# Fitting an antibody to a charged, helical face of a DUF982 protein

This site on a DUF982 domain-containing protein from an unclassified Mesorhizobium poses a problem of mixed chemistry. Its helices expose leucines and a phenylalanine among arginines, histidines and acids, so a binder has to cover hydrocarbon without leaving polar groups buried and unpaired.

The target sequence: MRSKRFRKPVVVQPGRIDRDRVVASVFDAADVLLHEWPRPHSPMRRRALEACLAVLRDQKPPRIARQAFVTAAKDARILLRDPG

The starting antibody Fv: VH: EVQLVQSGAEVKKPGESLKISCKGSGYTPIIPYDGWVRQMPGKGLEWMGYISLNTGRTRYSEKFKVQVTISADKSISTAYLQWSSLKASDTAMYYCARNIVIVSLDDILAVWGQGTLVTVSS VL: DIVMTQTPLSLSVTPGQPASISCRSSQSLLGSDGYTDLHWYLQKPGQSPQLLIYEVSNRFSGVPDRFSGSGSGTDFTLKISRVEAEDVGVYYCMQKLGWRPTFGQGTKVEIK

A model of the two together, with the target as the first chain:
């Protein structure tokens, strides 16, 4: 089973200021995209979910989902930290 | 295909604890989560909360947040709903439901268990 | 929380006749990605709920084509072109915009 972890985690704040989320794996990213994503949902959210699914199906490396997630988080204005 | 089998009906007294289960078999969604729904006798459906089977994260409706605990054992594809102290008002049918990731990427509660009837009476 | 309001709450239909159920949300269910997370369920007597329609108008696997869904924004409709005896039960709309789904109060469909 291939690793689904990110080399460097991403930190987002999807809702209230005291609820930072550390996103350290494709599974964490999928949870945030599905269940914690702010409205309105843009096309970038769906693109990030597609990238997560591709990684979970072993079609793409985790970095592809990480980049798509960061792009979506910037678009939704919830990105706090991206150490690269 | 995917089937959800819930634990059997329960007859309990107020103040007793209870843990009911929902076991999945067949294909598991790539991003599985389990939701719990209450249906009081003669009433509609009320969403209680969910658990992500991959991460163990839970979220609850405010109405149920203090009253129940949702947990899971990923290794056996099983989710649980638990009360530490039952009340007569907890008498209801409890359903578990699980998502299917459809091509559109929304997680939809498409697979439902048969329900667990919980009766709480003195 | 998004409130889902169904009308009517009860419907008595002659077999073979059409039926129509309305569902209204307290706020728009349209995402900026163009998708609408509005779904319909049927709970037949003595059974658990089953998915009929997802994302407004898509029939779930095995659902007869006499069931159709339509609507947008805040107003949605489930139609049954010709009601059959097996269609009796309580119909629920549900929204899942985000993590917190909410159900309508249900519409009981009976045969006259």
């Amino acid at each position: 089973m291939r690793s689904k972890r990110f080399r460097k985690p991403v930190v987002v704040q999807p809702g209230r200021i005291d609820r930072d989320r550390v996103v350290a794996s494709v599974f964490d990213a999928a949870d945030v995209l599905l269940h914690e994503w702010p409205r309105p949902h843009s096309p970038m959210r769906r693109r990030a979910l597609e990238a997560c699914l591709a990684v979970l199906r072993d079609q793409k490396p985790p970095r592809i989902a990480r980049q798509a997630f960061v792009t979506a988080a910037k678009d939704a204005r919830i990105l706090l930290r991206d150490p690269g | 295909e995917v089937q959800l089998v819930q634990s059997g009906a329960e007859v309990k007294k107020p103040g007793e604890s209870l843990k009911i289960s929902c076991k999945g078999s067949g294909y598991t969604p790539i991003i599985p989560y389990d939701g719990w729904v209450r249906q009081m006798p003669g009433k509609g459906l009320e969403w209680m909360g969910y658990i992500s089977l991959n991460t163990g994260r839970t979220r609850y409706s405010e109405k149920f947040k203090v009253q129940v605990t949702i947990s899971a054992d990923k290794s056996i594809s099983t989710a649980y709903l638990q009360w530490s102290s039952l009340k007569a008002s907890d008498t209801a049918m409890y359903y578990c439901a699980r998502n299917i990731v459809i091509v559109s990427l929304d997680d939809i509660l498409a697979v439902w268990g048969q329900g667990t009837l919980v009766t709480v009476s003195s | 929380d998004i409130v889902m309001t169904q009308t009517p709450l009860s419907l008595s239909v002659t077999p073979g006749q059409p039926a129509s159920i309305s569902c209204r949300s307290s706020q728009s269910l349209l995402g900026s990605d163009g998708y609408t997370d509005l779904h319909w369920y049927l709970q037949k007597p003595g059974q658990s709920p089953q998915l009929l329609i997802y994302e407004v108008s898509n029939r779930f696997s095995g659902v007869p084509d006499r069931f159709s869904g339509s609507g947008s924004g805040t107003d949605f409709t489930l139609k049954i072109s010709r009601v059959e005896a097996e269609d009796v039960g309580v119909y629920y709309c549900m929204q899942k915009l985000g993590w917190r789904p909410t159900f309508g109060q249900g519409t009981k469909v009976e045969i006259k």

Every structure and effect on binding here is computed, not measured. Numbering is sequential along each chain, and antibody residues are marked heavy or light.

## Step 1: heavy I to L at position 30, heavy D to L at position 106

The heavy L30/L106 variant looks, in the prediction, like a better binder than the start, and becomes the running best. Heavy L30 lies against target L56 and R57, just as isoleucine does. Heavy 106 gives up salt bridges to target R45 and R46 and now only grazes R46. These contacts do not explain the gain.

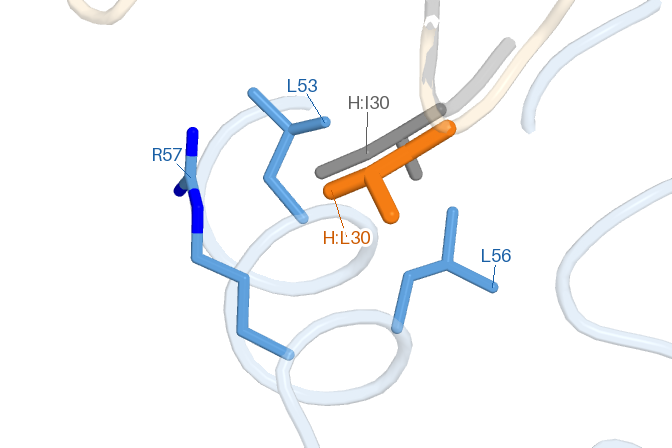
Heavy I to L at position 30, with the old side chain gray, the new one orange, and target L53, L56 and R57 blue. Here and below, any dashes link polar atoms that lie close in one sampled model; a bond that most other predictions lack is treated as absent in the text.

## Step 2: heavy N to V at position 54, heavy T to W at position 55

Against the target, the heavy V54/W55 form is predicted to perform far worse than the running best. Both original residues touch target F27, and heavy T55 hydrogen-bonds to target D31. The variant cannot be placed reliably, so I can only suspect that trading a small hydroxyl-bearing side chain for an indole contributes.

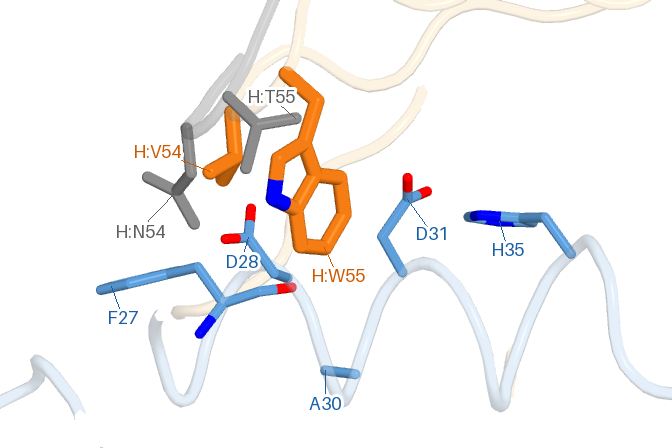
Heavy N to V at position 54 and T to W at position 55, with target F27, D28, A30, D31 and H35.

## Step 3: light S to L at position 32, light Y to W at position 35

For light L32/W35, the computed verdict is an equivalent binder. Light 32 keeps its main-chain bond to target H41 but exchanges serine's bonds to the H41 and S42 backbone for contact with P40. Either ring at light 35 rests on target R46, while heavy L105 leaves target L49 and E50. Gains and losses may cancel, and neither mutation is kept.

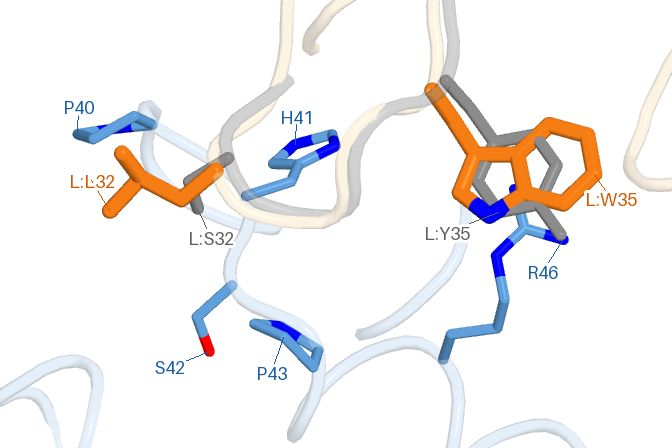
Light S to L at position 32 and Y to W at position 35, with target P40, H41, S42, P43 and R46.

## Step 4: heavy I to M at position 102, light D to L at position 33

Compared with the running best, the binder carrying heavy M102 and light L33 shows a large loss of predicted affinity, and its placement is uncertain. Heavy I102 has no consistent target contact, whereas light D33 bonds through its backbone to target H41 and forms a salt bridge with R46. Removing that carboxylate is the likelier cause, though the pair is not separated.

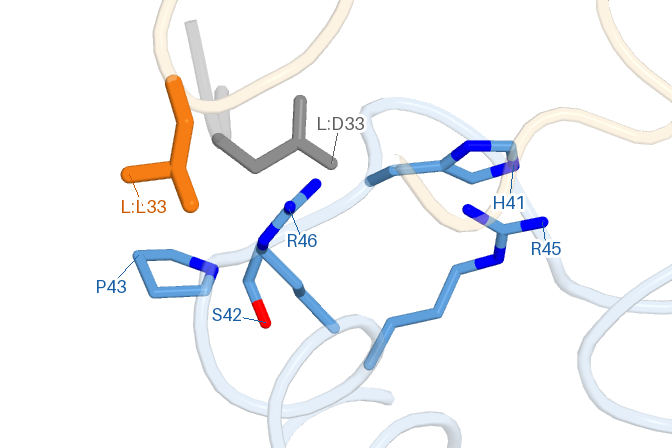
Light D to L at position 33, near target H41, R45 and R46.

## Step 5: heavy Y to S at position 33, heavy R to K at position 57

The sequence containing heavy S33 and K57 is expected to bind far more loosely, and yields no dependable complex. In the running best, heavy Y33 hydrogen-bonds to the side chain and backbone of target D31 and covers L34 and H35, while heavy R57 pairs with target E36. Lysine preserves the charge, but serine cannot match tyrosine's reach, making it my main suspect.

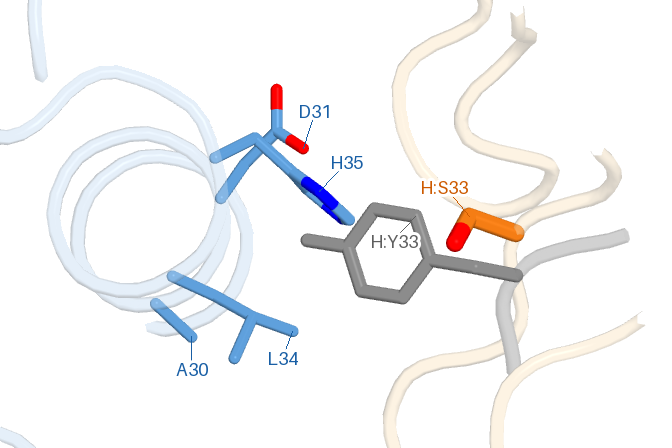
Heavy Y to S at position 33, with target A30, D31, L34 and H35.

## Step 6: light S to I at position 32, light D to Y at position 37

As modelled, the light I32/Y37 variant looks like a far better binder than the running best, and both mutations go forward. Light I32 trades serine's side-chain bonds for contact with target P40. Light Y37 reaches target H41, where aspartate makes no regular contact. Heavy L106 also settles onto target L34 and L53, as heavy L105 leaves target L49 and E50. Since leucine makes a similar trade in step 3 without net benefit, the tyrosine may matter more, but it is never tested alone.

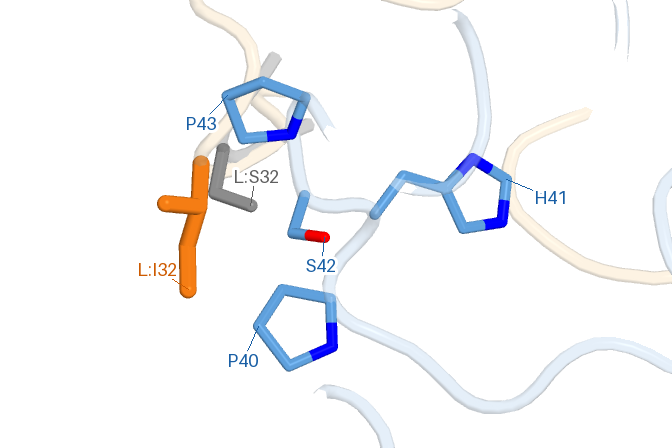
Light S to I at position 32, beside target P40, H41, S42 and P43.

## Step 7: heavy Y to D at position 33, light I to T at position 32

The heavy D33, light T32 form performs far worse than the running best in the calculation. Light T32 retains the contacts with target P40 and H41. Heavy D33 still reaches target H35, but puts a negative charge beside target D31 in place of tyrosine's hydrogen bonds. Heavy S52 and T55 lose their bonds to that acid too, suggesting that repulsion unsettles the whole cluster.

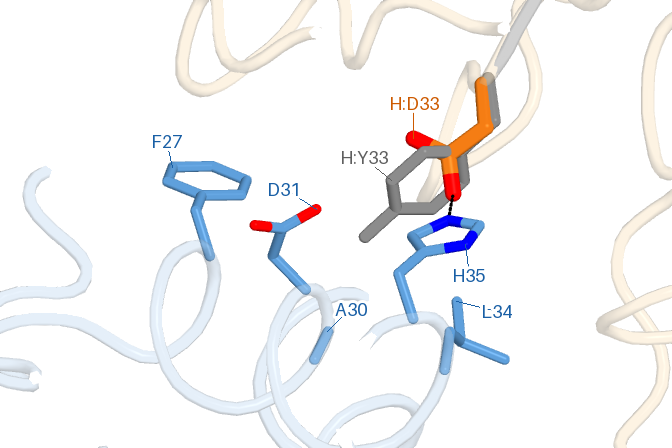
Heavy Y to D at position 33, near target D31, L34 and H35.

## Step 8: heavy V to D at position 101

The predicted verdict on heavy D101 is an improved binder, and the mutation is kept. Valine only brushes target L53 and R57, while aspartate rests against L53 and uses its own backbone to hydrogen-bond to target R57. Heavy I31 gains target L53, and heavy V103 gains target L49 and E50. An acid may suit the nearby arginine, but no salt bridge appears, so better seating of the loop is also plausible.

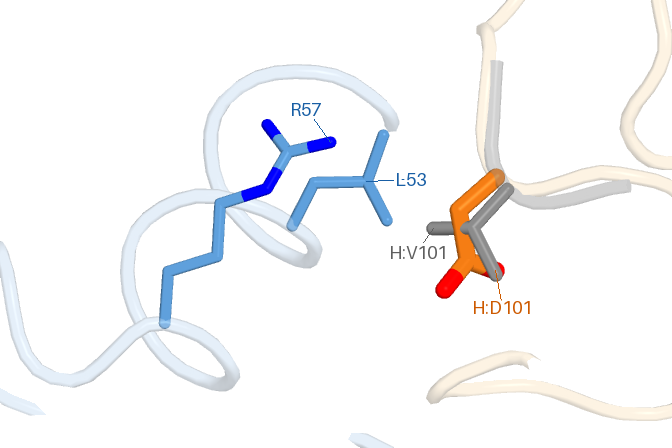
Heavy V to D at position 101, with target L53 and R57.

## Step 9: heavy L to P at position 30, heavy S to G at position 52

Relative to the running best, the binder carrying heavy P30 and G52 loses computed affinity. Proline still touches target L56, but glycine removes serine's hydrogen bond to target D31, and heavy D101 slips off target L53. The missing hydroxyl could be responsible, as could altered backbone flexibility in either loop.

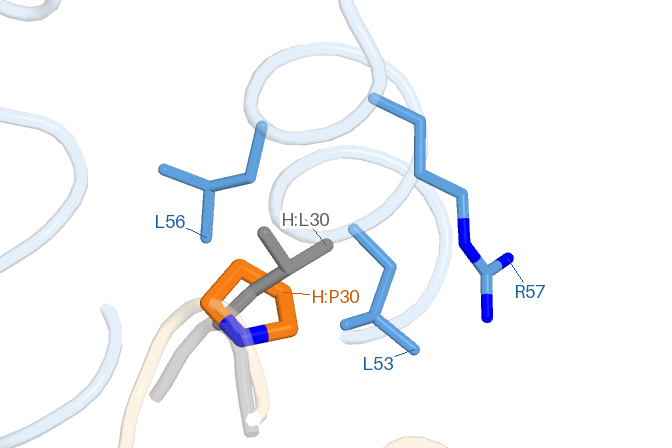
Heavy L to P at position 30, with target L53, L56 and R57.

## Step 10: heavy T to Y at position 55, light K to Y at position 96

The sequence containing heavy Y55 and light Y96 is predicted to bind much more loosely. Heavy Y55 finds new hydrogen bonds to target F27 and D28, but neither it nor heavy Y33 now bonds to target D31. Light 96 loses lysine's bond to the backbone of target L34 and merely skims R39. The new contacts apparently cannot replace the old ones.

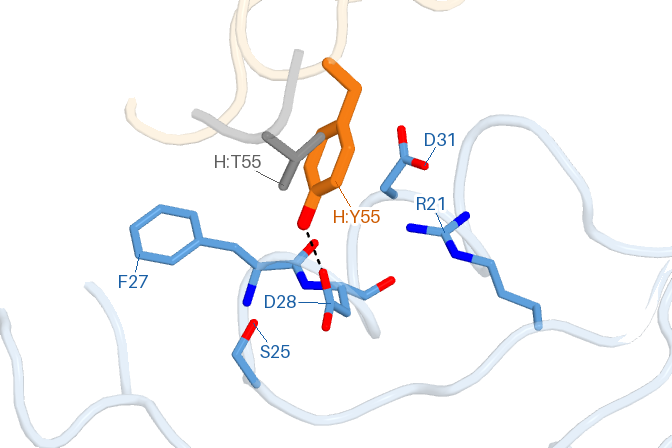
Heavy T to Y at position 55, near target F27, D28 and D31.

## Step 11: heavy T to I at position 55, light Y to N at position 35

For heavy I55 with light N35, the modelled verdict is a severely impaired binder. Isoleucine still touches target F27 and D31 but lacks threonine's hydrogen bond, and heavy Y33 lets go of that acid. Light N35 scarcely reaches target R46, which tyrosine lies against. Either loss could matter.

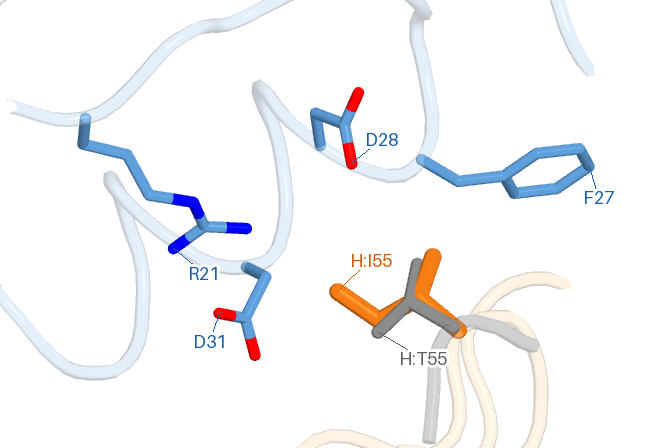
Heavy T to I at position 55, with target R21, F27, D28 and D31.

## Step 12: heavy V to G at position 103, light L to Y at position 97

The heavy G103, light Y97 variant looks neither better nor worse than the running best in the prediction, and is not kept. Glycine abandons valine's contacts with target R46, L49 and E50, and heavy D101 disengages from target L53 and R57. Light Y97 keeps leucine's contact with target R39 and adds packing against H41, which may compensate.

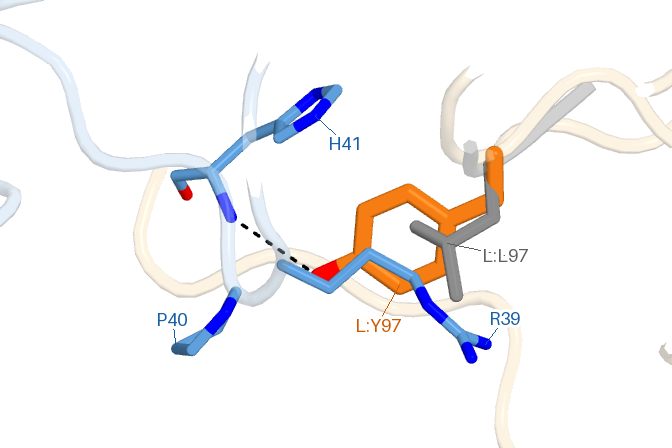
Light L to Y at position 97, with target R39, P40 and H41.

## Step 13: light I to L at position 32

Against the target, the light L32 form is expected to perform on a par with the running best, so isoleucine stays. Both isomers touch target P40 and make the main-chain bond to H41. Where the side chain branches seems unimportant here.

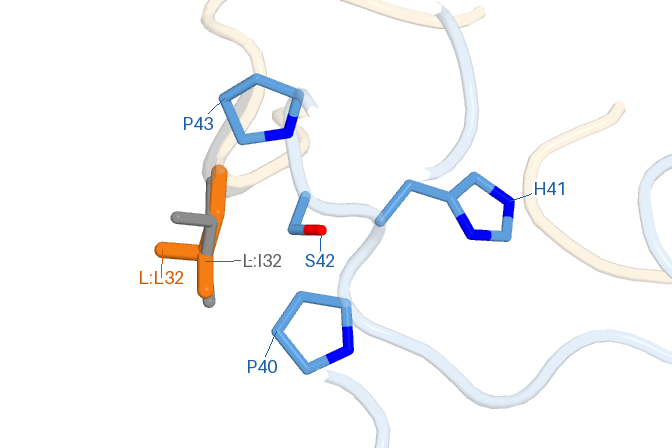
Light I to L at position 32, beside target P40, H41, S42 and P43.

## Step 14: heavy Y to H at position 50

The binder carrying heavy H50 shows essentially no change in predicted affinity from the running best. Either ring leans on target H35, suggesting that the smaller aromatic is enough for this contact. Tyrosine is retained.

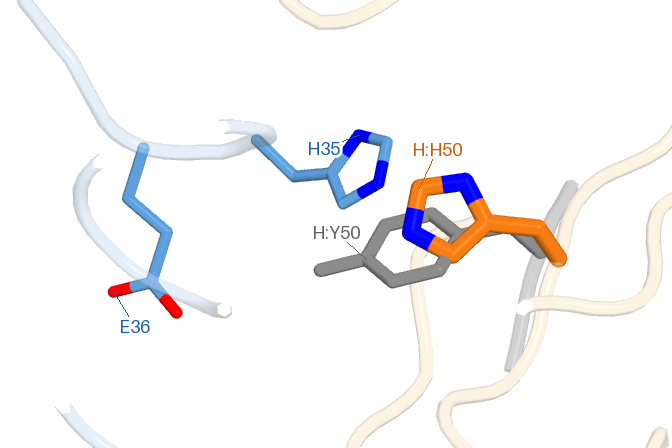
Heavy Y to H at position 50, with target H35 and E36.

## Step 15: heavy R to A at position 57, heavy L to Y at position 106

The sequence containing heavy A57 and Y106 is computed to bind more loosely. Alanine removes a positive charge near target R19 and R21, but also the salt bridge to E36. Heavy Y106 keeps target L34 and L53 but loses L49, and heavy D101 and V103 shed contacts as well. The cost may lie in the lost ion pair, a poorly fitting ring, or both.

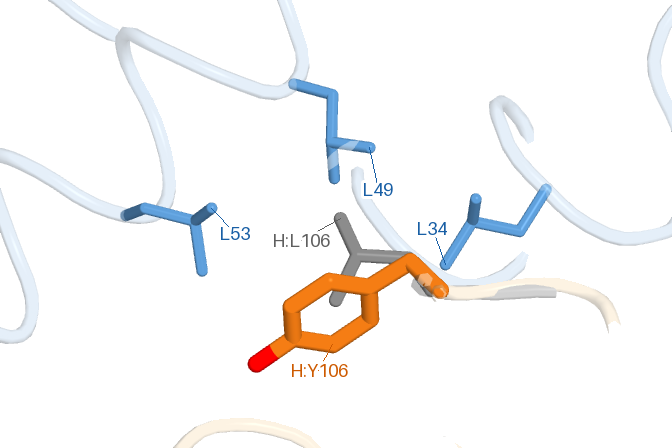
Heavy L to Y at position 106, with target L34, L49 and L53.

## Step 16: heavy N to W at position 54

As modelled, the heavy W54 variant looks like a far worse binder than the running best. Tryptophan touches target F27, as asparagine does, but heavy Y33 loses its bond to the target D31 side chain and heavy T55 no longer packs there. This mutation stands alone, and I infer that its bulk displaces the neighbouring residues.

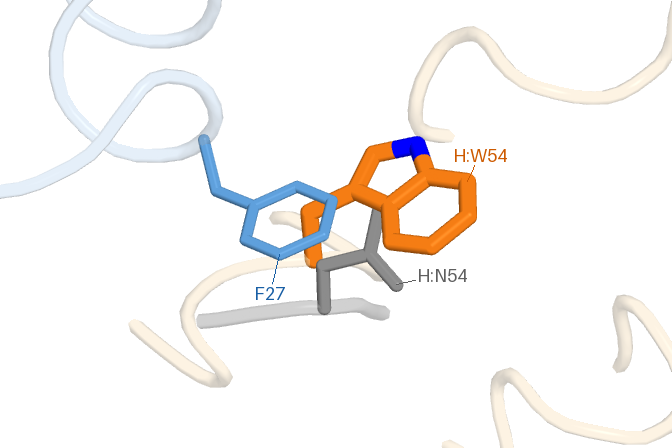
Heavy N to W at position 54, with target F27.

## The best design and what the target wants

The design from step 8 ranks highest, with a confidently modelled interface and far better predicted binding than the start. It carries heavy L30, D101 and L106, and light I32 and Y37.

Its sequence: VH: EVQLVQSGAEVKKPGESLKISCKGSGYTPLIPYDGWVRQMPGKGLEWMGYISLNTGRTRYSEKFKVQVTISADKSISTAYLQWSSLKASDTAMYYCARNIDIVSLLDILAVWGQGTLVTVSS VL: DIVMTQTPLSLSVTPGQPASISCRSSQSLLGIDGYTYLHWYLQKPGQSPQLLIYEVSNRFSGVPDRFSGSGSGTDFTLKISRVEAEDVGVYYCMQKLGWRPTFGQGTKVEIK

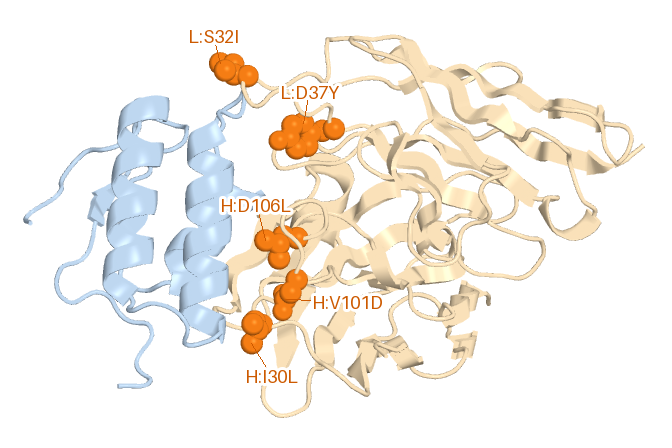
The whole final complex, with the target pale blue, the binder pale orange and side chains that differ from the start as orange spheres.

Around target D31, the predictions favor hydroxyl donors: tyrosine at heavy 33, serine at heavy 52 and threonine at heavy 55, with compact heavy N54 alongside. Every variant altering this group falls behind, although only heavy 54 is changed alone.

Over the target's leucines they favor aliphatic side chains at heavy 30, 31 and 106, together with aspartate at heavy 101, the one gain traced to a single mutation. Around target P40, H41 and R46, the preferred combination is isoleucine or leucine at light 32, an acid at light 33, an aromatic at light 35 and tyrosine at light 37. There appears to be latitude at heavy 50, and at heavy 103 and light 97 when changed together.

The changes to avoid, on these predictions, are bulk at heavy 54 or 55, a lost hydroxyl or an added acid beside target D31, and probably removal of the salt bridges from light D33 to target R46 and from heavy R57 to target E36.